Substitutions at the interface of a nanobody designed against a Tsi6 domain-containing protein

The starting design was a 126-residue nanobody that rested all three of its complementarity-determining regions (CDRs) against a largely helical face of its target, a bacterial Tsi6 domain-containing protein. All structures and outcomes described here were predicted rather than measured, and real binding may differ.

Target sequence: MSQEDIKIAICKRALATFLTKKNVVEPQIQESIVNQLNFLISYFQGLNSDREKLFELTFGHFATREIDPSEEEIISALKSAFYVASQTRNGLKLDLKVLGIDT

Starting design: EVQLVESGGGLVQPGGSLRLSCAASGFTFYYYSMSWVRQAPGKGLEWIGRIKFSGQTDYNPSLKSLVTISRDNSKNTLYLQMNSLRAEDTATYYCARERLGSEGSPPNDLAALDYWGQGTTVTVSS

The predicted pose of the binder on its target:
């Protein structure tokens, strides 16, 4: 898989994992997380070129501050997607060990 | 409870400058984009600009040369600097919070603003 294919897969998995449970966060925070993950997916697919939005993501803060710590799978998935966005905006490649991907 | 309290309004001479403040409380300020909106006597609401949590701004093109929006996330405070004021800038100035989940909306979409301050009145007169 290319780096971009891995980025898309991680963001899609984060969105799917986040949506497996209701009421994990307030409704407006849920809408914001969904919008941000959809932006990332479209960005890595080449359908959105707005690089500035990579620096405006807040869902990493939501994952650490707004989600009950017992929701470990949801938090981990969101953190992985945020790591992907962070590496991308800094011009860095993904470290697959950080993502727990065997290579 | 969400509160937004504007201050710094008053009487100013034409050509003068004024800095308005908006003190925010009851929510996590840095999560939110914030907007300034004004309403001149007998007129509708006019969007002035928006500032994202990062400090990135969008301005009404007709006002861009007159205004600067800033924020201090550590003080939960939004600012509006206005320069070269004219009589037509006489208005009530509101700060407002943009709801989360509106990331796809235009910056001037007032329907995305879920909480508004009481406003502060600026009068530009000799």
């Amino acid at each position: 898989m290319s780096q971009e294919d891995i980025k898309i897969a991680i963001c899609k998995r984060a969105l799917a994992t986040f949506l497996t449970k209701k009421n994990v966060v307030e409704p407006q925070i849920q809408e914001s997380i969904v919008n941000q993950l959809n932006f990332l997916i479209s960005y890595f697919q080449g359908l959105n070129s707005d690089r500035e939005k990579l620096f405006e993501l807040t869902f990493g803060h939501f994952a650490t501050r707004e989600i009950d710590p017992s929701e470990e799978e949801i938090i981990s998935a969101l953190k992985s997607a945020f790591y992907v966005a962070s590496q991308t905006r800094n011009g860095l490649k993904l470290d697959l060990k950080v993502l727990g991907i065997d290579t | 409870e969400v509160q937004l309290v504007e201050s710094g309004g008053g009487l100013v001479q034409p050509g003068g400058s004024l800095r308005l403040s908006c003190a925010a409380s009851g929510f996590t300020f840095y999560y939110y984009s914030m907007s300034w909106v004004r309403q001149a006597p007998g007129k509708g609401l006019e969007w002035i600009g928006r500032i994202k949590f990062s400090g990135q701004t969008d301005y009404n093109p007709s006002l861009k040369s007159l205004v600067t929006i800033s924020r201090d996330n550590s003080k939960n405070t939004l600012y509006l600097q206005m320069n070269s004021l004219r009589a037509e800038d006489t208005a009530t100035y509101y700060c407002a919070r943009e709801r989360l989940g509106s990331e796809g909306s235009p910056p001037n979409d007032l329907a995305a603003l879920d909480y508004w301050g009481q406003g502060t009145t600026v009068t530009v007169s000799s």

Residues are numbered sequentially along each chain, not by an antibody scheme. In CDR1, Tyr30 and Tyr31 met target His61, Phe62, Arg65 and Glu66. In CDR2, Lys52 and Phe53 lay against target Glu56, with Phe53 also reaching Thr58. In CDR3, Arg99, Leu100, Gly101 and Glu103 ran along the target helix bearing Gln28, Glu31, Ser32 and Asn35. Each round modified the best design so far, termed the parent, and was judged against it.

Round 1 introduced Gln56→Arg in CDR2, a probable improvement in predicted binding. The glutamine had only grazed target Glu52 and Glu56, whereas arginine lay against Glu52 and formed salt bridges with both. A longer, positively charged side chain presumably suited this acidic patch, and Arg56 was carried forward.

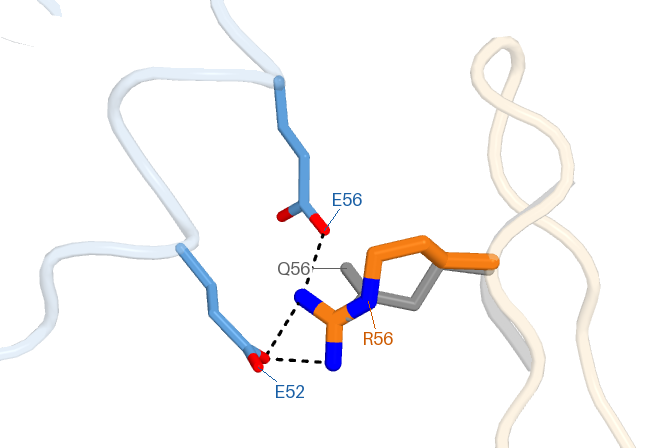
Gln56→Arg, with the old side chain in gray, the new one in orange, and target Glu52 and Glu56 in blue. Only one of the repeated predictions is pictured each time, with dashes for its possible hydrogen bonds; only those that persist from model to model count as bonds in the text.

In round 2, Arg56→Asn + Arg99→Leu was predicted to hinder binding severely. In the parent, Arg56 paired with target Glu52 and Glu56, while Arg99 paired with Glu31 and leaned on Gln28. The variant could not be placed reliably on the target and was dropped. Losing both charges was a plausible cause, although their shares could not be separated.

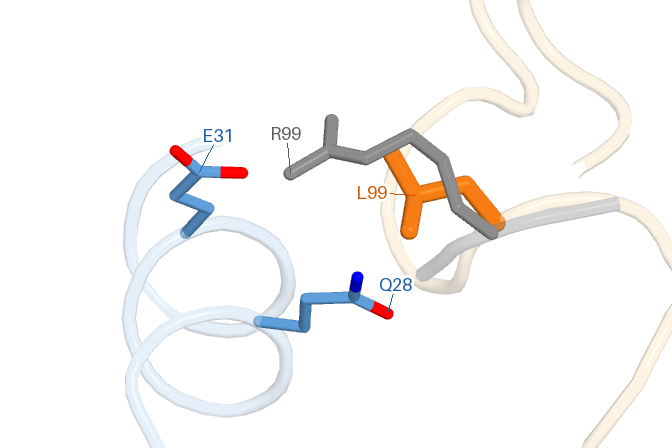
Arg99→Leu, overlaid on the parent's pose, with target Gln28 and Glu31.

In round 3, Tyr31→Met + Arg99→His appeared to compromise modelled binding heavily. Tyr31 had packed against target Phe62 and Glu66 and hydrogen-bonded to the latter. Methionine has neither ring nor hydroxyl, and histidine, shorter than arginine and mostly neutral, was unlikely to preserve the salt bridge to target Glu31. No dependable complex emerged, and the parent stood.

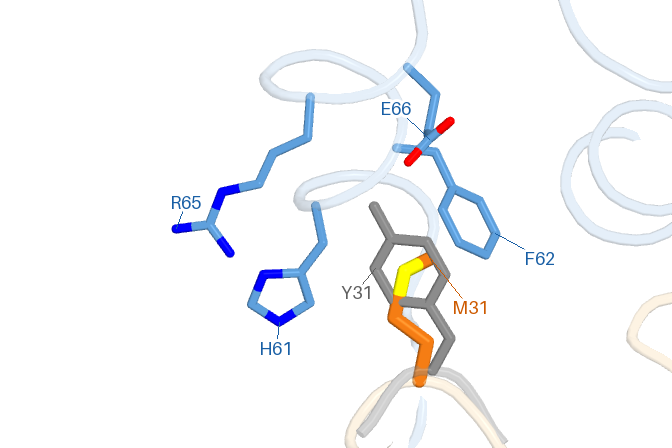
Tyr31→Met, overlaid on the parent's pose, with target His61, Phe62, Arg65 and Glu66.

With Tyr30→Arg + Phe53→Val in round 4, predicted binding appeared essentially unaffected. Tyr30 had touched target His61 and hydrogen-bonded to Arg65, whereas arginine brought a like charge close to Arg65. Valine kept the phenylalanine's contacts with target Glu56 and Thr58, although binder Arg56 lost its salt bridge to Glu56. The contacts did not explain why these losses cost so little. Neither substitution was kept.

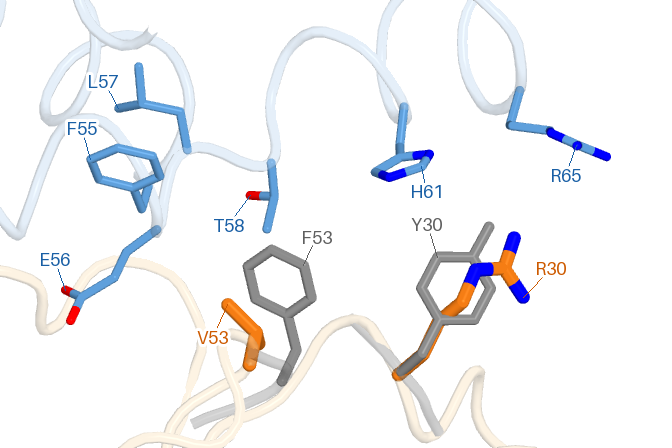
Tyr30→Arg + Phe53→Val, with target Glu56, Thr58, His61 and Arg65.

Given Tyr31→Phe + Leu100→Ser, the round 5 variant was expected to fall far short of the parent. Phenylalanine lacked the hydroxyl for bonding to target Glu66, and serine offered little of the nonpolar surface that Leu100 had laid against target Gln28 and Phe62. Either loss might have explained why the variant found no convincing position, and it was set aside.

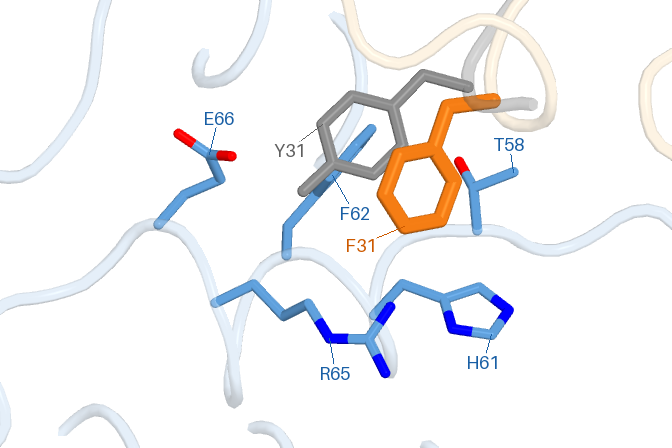
Tyr31→Phe, overlaid on the parent's pose, with target His61, Phe62, Arg65 and Glu66.

Round 6 assessed Tyr31→Phe + Ser54→Asn, which was computed to bind much less strongly than the parent. Its placement was uncertain, and it was not retained. Ser54, in CDR2, had only brushed target Phe55 and Glu56. Two poor variants sharing Phe31 cast suspicion on the missing hydrogen bond to target Glu66, but neither isolated it, and the larger asparagine might also have crowded CDR2.

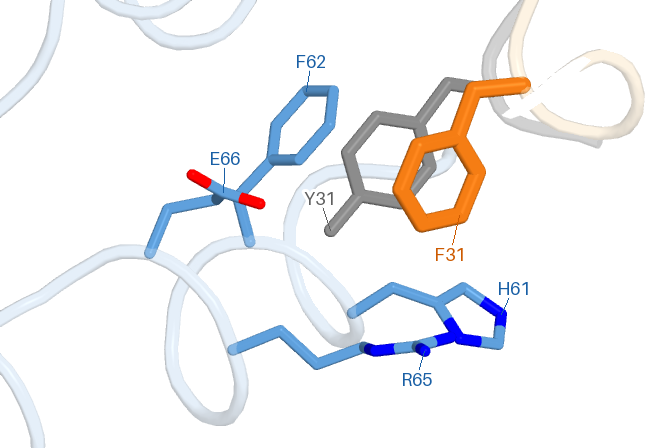
Tyr31→Phe, with target His61, Phe62, Arg65 and Glu66.

Round 7 brought Arg56→Asn + Arg99→Tyr, a probable large impairment of predicted binding. As in round 2, the arginines facing target Glu52, Glu56 and Glu31 were removed, and no reliable arrangement was found. Alongside Asn56, an aromatic residue at position 99 thus fared much as an aliphatic one had. The parent was unchanged.

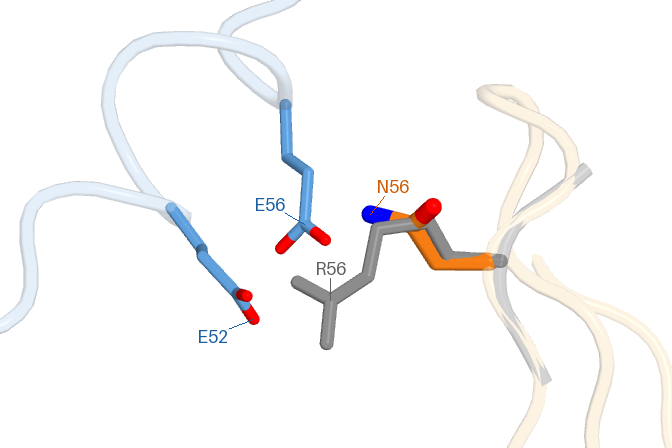
Arg56→Asn, overlaid on the parent's pose, with target Glu52 and Glu56.

In round 8, Phe53→Lys + Glu103→Trp was predicted to help binding. Glu103 had hydrogen-bonded to target Ser32 and Asn35. Tryptophan instead spread across target Asn35, Gln36, Phe39, Lys53, Glu56 and Leu57 and hydrogen-bonded to the Glu56 backbone. The binder's new Lys53 simply preserved the packing against target Glu56 and Thr58, so the broad indole ring seemed the likelier contributor, though it was not tested alone.

Neighbouring contacts shifted too. Binder Lys52 gained a salt bridge to target Glu52, the Ser54 backbone bonded to target Glu56, and the Leu100 backbone switched its bond from target Gln28 to Ser32. Binder Tyr30 loosened from target His61, and Arg56 lost its bridge to target Glu56. Both substitutions were carried forward.

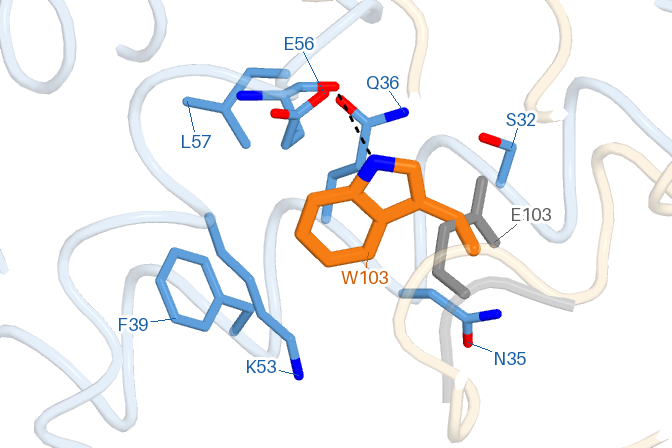
Glu103→Trp, with target Ser32, Asn35, Gln36, Phe39, Lys53, Glu56 and Leu57.

In round 9, Tyr30→Phe + Lys52→Leu appeared to boost modelled binding. Phenylalanine settled against target His61, which the tyrosine had by then scarcely reached. Leucine stayed against target Glu56 but gave up the salt bridge to Glu52, and binder Lys53 gained a hydrogen bond to the backbone of target Phe55. Closer packing may have outweighed the lost charge pair. This variant became the parent.

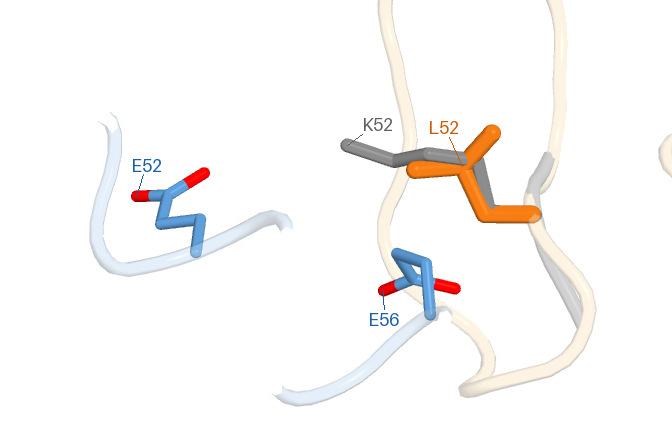
Lys52→Leu, with target Glu52 and Glu56.

With Gly101→Gln + Gly104→Leu in round 10, predicted binding appeared greatly diminished. Both CDR3 glycines had made backbone hydrogen bonds, Gly101 to target Gln28 and Asn35, and Gly104 to target Lys53. Glycine permits tight turns and close approach, which added side chains may have prevented. The variant had no well-defined bound position and was discarded.

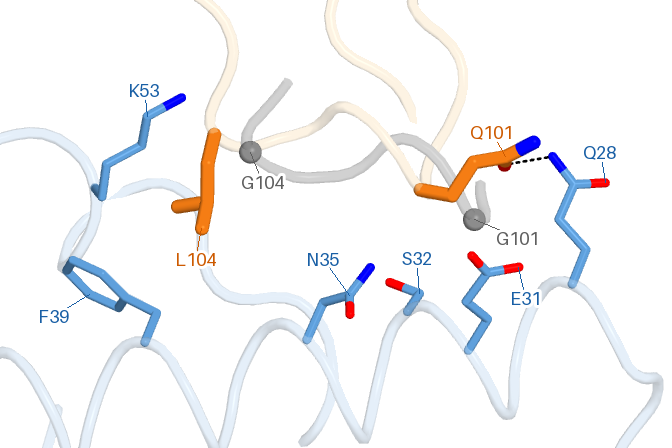
Gly101→Gln + Gly104→Leu, with target Gln28, Glu31, Ser32, Asn35, Phe39 and Lys53.

Given Ser54→Lys + Arg56→Asn, the round 11 variant was expected to bind far more weakly than the parent. Ser54 had bonded to target Glu56 through both backbone and side chain, and Arg56 had paired with target Glu52. No trustworthy complex was obtained, suggesting that a positive charge moved along CDR2 could not replace these specific contacts. The parent was retained.

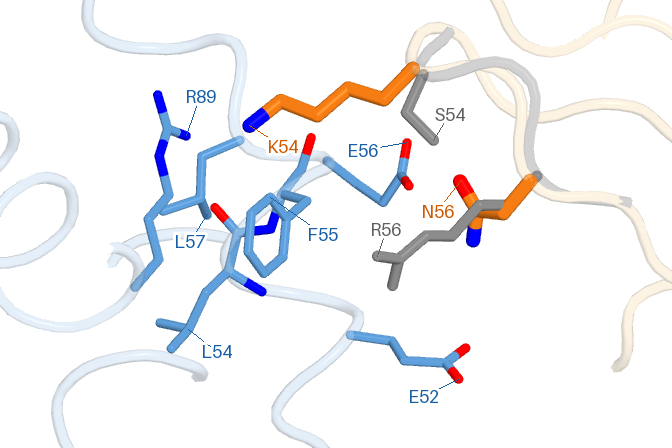
Ser54→Lys + Arg56→Asn, overlaid on the parent's pose, with target Glu52, Phe55, Glu56 and Arg89.

Round 12 assessed Leu52→Lys alone, and the variant was computed to bind about as strongly as the parent. Lysine restored the salt bridge to target Glu52 and still lay against Glu56. The backbone of binder Lys53 also bonded to target Glu56, and Arg56 reached target Phe55. These additions brought no clear benefit, perhaps because pairing charges costs them some hydration. Leu52 stayed, and the result pointed to Phe30 as the source of the gain in round 9.

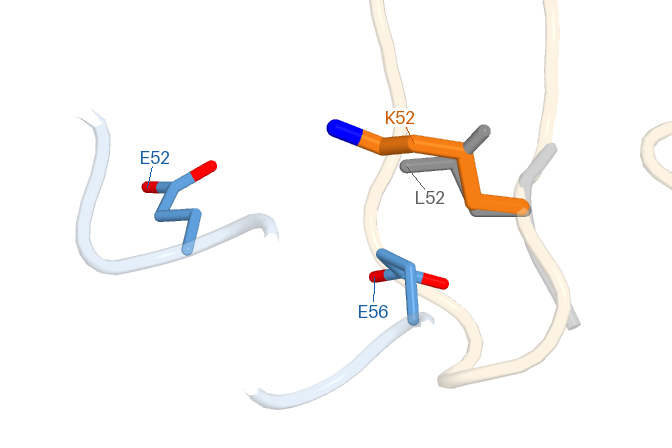
Leu52→Lys, with target Glu52 and Glu56.

Round 13 introduced Leu100→Pro + Trp103→Phe, a probable severe impairment of predicted binding. Leu100 had rested on target Gln28 and Phe62, with a backbone bond to Ser32, and proline restricts the backbone and removes its amide hydrogen. Phenylalanine covers less surface than tryptophan and could not supply its hydrogen bond to the target Glu56 backbone. Either change could have been responsible, and the variant, which lacked a credible placement, was dropped.

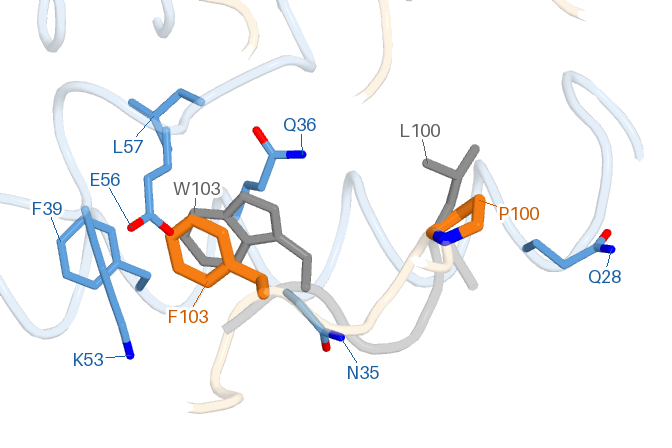
Leu100→Pro + Trp103→Phe, with target Gln28, Asn35, Phe39, Glu56 and Leu57.

In round 14, Phe30→Tyr appeared to compromise modelled binding. Tyrosine hydrogen-bonded to target Arg65 instead of packing against His61. Binder Lys53 also lost its bond to the target Phe55 backbone, and Leu100 its contact with target Phe62. This single substitution suggested that the packing allowed by a plain ring was worth more than the added hydrogen bond. Phe30 was kept.

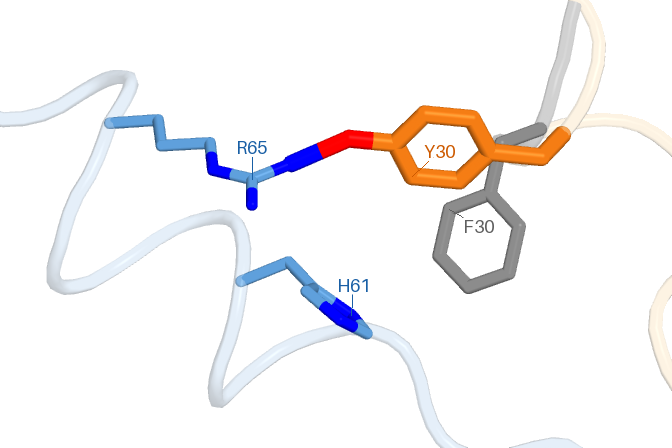
Phe30→Tyr, with target His61 and Arg65.

With Lys53→Leu + Trp103→Phe in round 15, predicted binding appeared sharply diminished. The outgoing side chains had hydrogen-bonded to the target backbone, at Phe55 and Glu56 respectively, and neither replacement could do so. The variant could not be positioned with confidence and was not adopted. Phe103 was shared with round 13, which implicated the loss of tryptophan without proving it the cause.

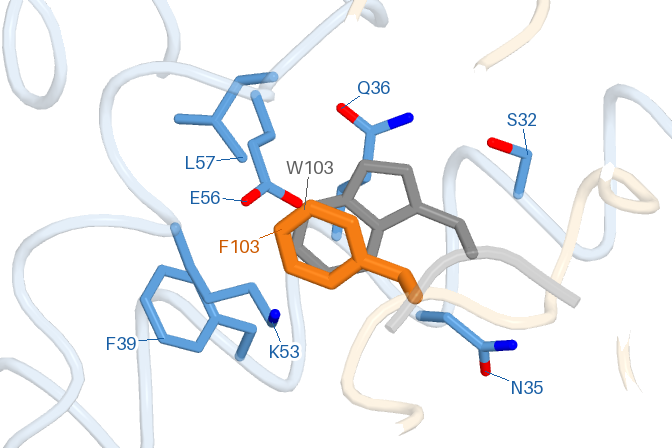
Trp103→Phe, with target Asn35, Gln36, Phe39, Lys53, Glu56 and Leu57.

Given Leu52→Tyr + Gly101→Asn, the round 16 variant was expected to fall far below the parent. Tyrosine lay against target Glu56 as leucine had. Asparagine touched target Gln28 and Glu31 and hydrogen-bonded to Glu31, but the glycine's backbone bonds to Gln28 and Asn35 were gone. Binder Lys53 lost its bond to target Phe55, and Ser54 its backbone bond to target Glu56. New links from Arg56 to target Glu56 and from the Leu100 backbone to target Gln28 did not compensate. As in round 10, a side chain at position 101 may have disturbed the fit, although Tyr52 could not be excluded. The parent stood.

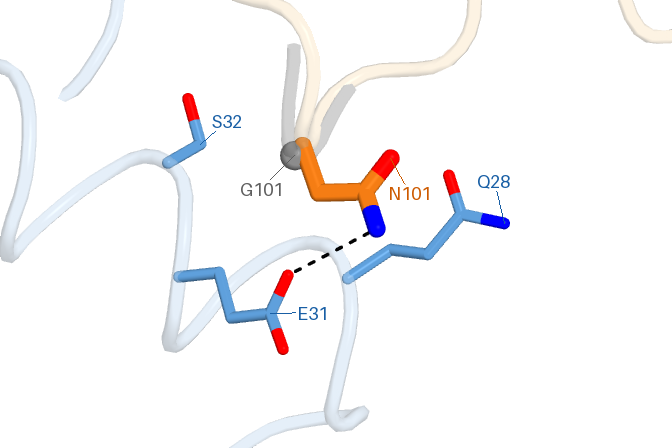
Gly101→Asn, with target Gln28, Glu31 and Ser32.

Round 17 assessed Leu52→Lys + Lys53→Val, which was computed to bind more strongly than the parent. Lys52 rested on target Glu56 without a salt bridge. Valine gave up the bond to the target Phe55 backbone, kept the packing against Glu56 and Thr58, and bonded to Glu56 through its own backbone. Binder Ser54 and Arg56 now pressed against target Phe55, and Phe30 reached target Arg65. Since Leu52→Lys alone had been neutral in the same parent, the gain probably depended on valine, whose compact side chain may have let CDR2 sit more snugly. Both substitutions were kept.

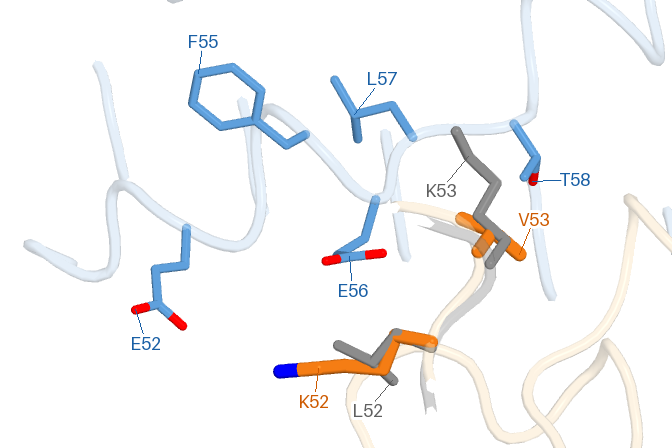
Leu52→Lys + Lys53→Val, with target Glu52, Phe55, Glu56, Leu57 and Thr58.

The round 17 variant was the best overall, with a confidently modelled interface and predicted binding far better than that of the start. Its net substitutions were Tyr30→Phe + Phe53→Val + Gln56→Arg + Glu103→Trp.

Final design: EVQLVESGGGLVQPGGSLRLSCAASGFTFFYYSMSWVRQAPGKGLEWIGRIKVSGRTDYNPSLKSLVTISRDNSKNTLYLQMNSLRAEDTATYYCARERLGSWGSPPNDLAALDYWGQGTTVTVSS

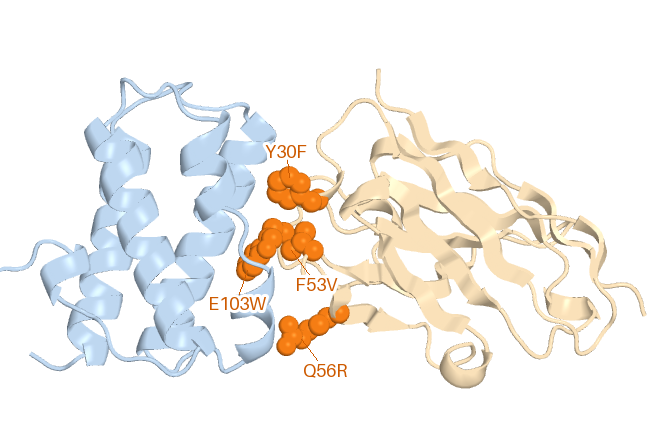
The whole final complex, with the target in pale blue, the binder in pale orange and the side chains that differ from the start as orange spheres.

Taken together, the predictions favored an interface shared among all three loops. In CDR3, they favored tryptophan at position 103, spanning the target surface around Asn35, Phe39 and Leu57 and bonding to the Glu56 backbone. It was accompanied by glycines at 101 and 104 for close backbone contact, by Leu100 against target Gln28 and Phe62, and by Arg99 against Gln28. In CDR1, they favored two aromatic residues: phenylalanine at 30 against target His61 and Arg65, and tyrosine at 31 against target Phe62, with a hydrogen bond to Glu66.

In CDR2, they favored a compact valine at 53 and a small, hydrogen-bonding serine at 54, both engaging target Glu56. Arginine was preferred at 56, where it first paired with the acidic patch and ultimately packed against target Phe55, while position 52 accepted lysine or leucine. The changes to avoid were adding side chains to the two glycines, shrinking Trp103, and replacing Tyr31, Ser54, Arg56, Arg99 or Leu100, although each of these predicted liabilities was seen only in paired substitutions.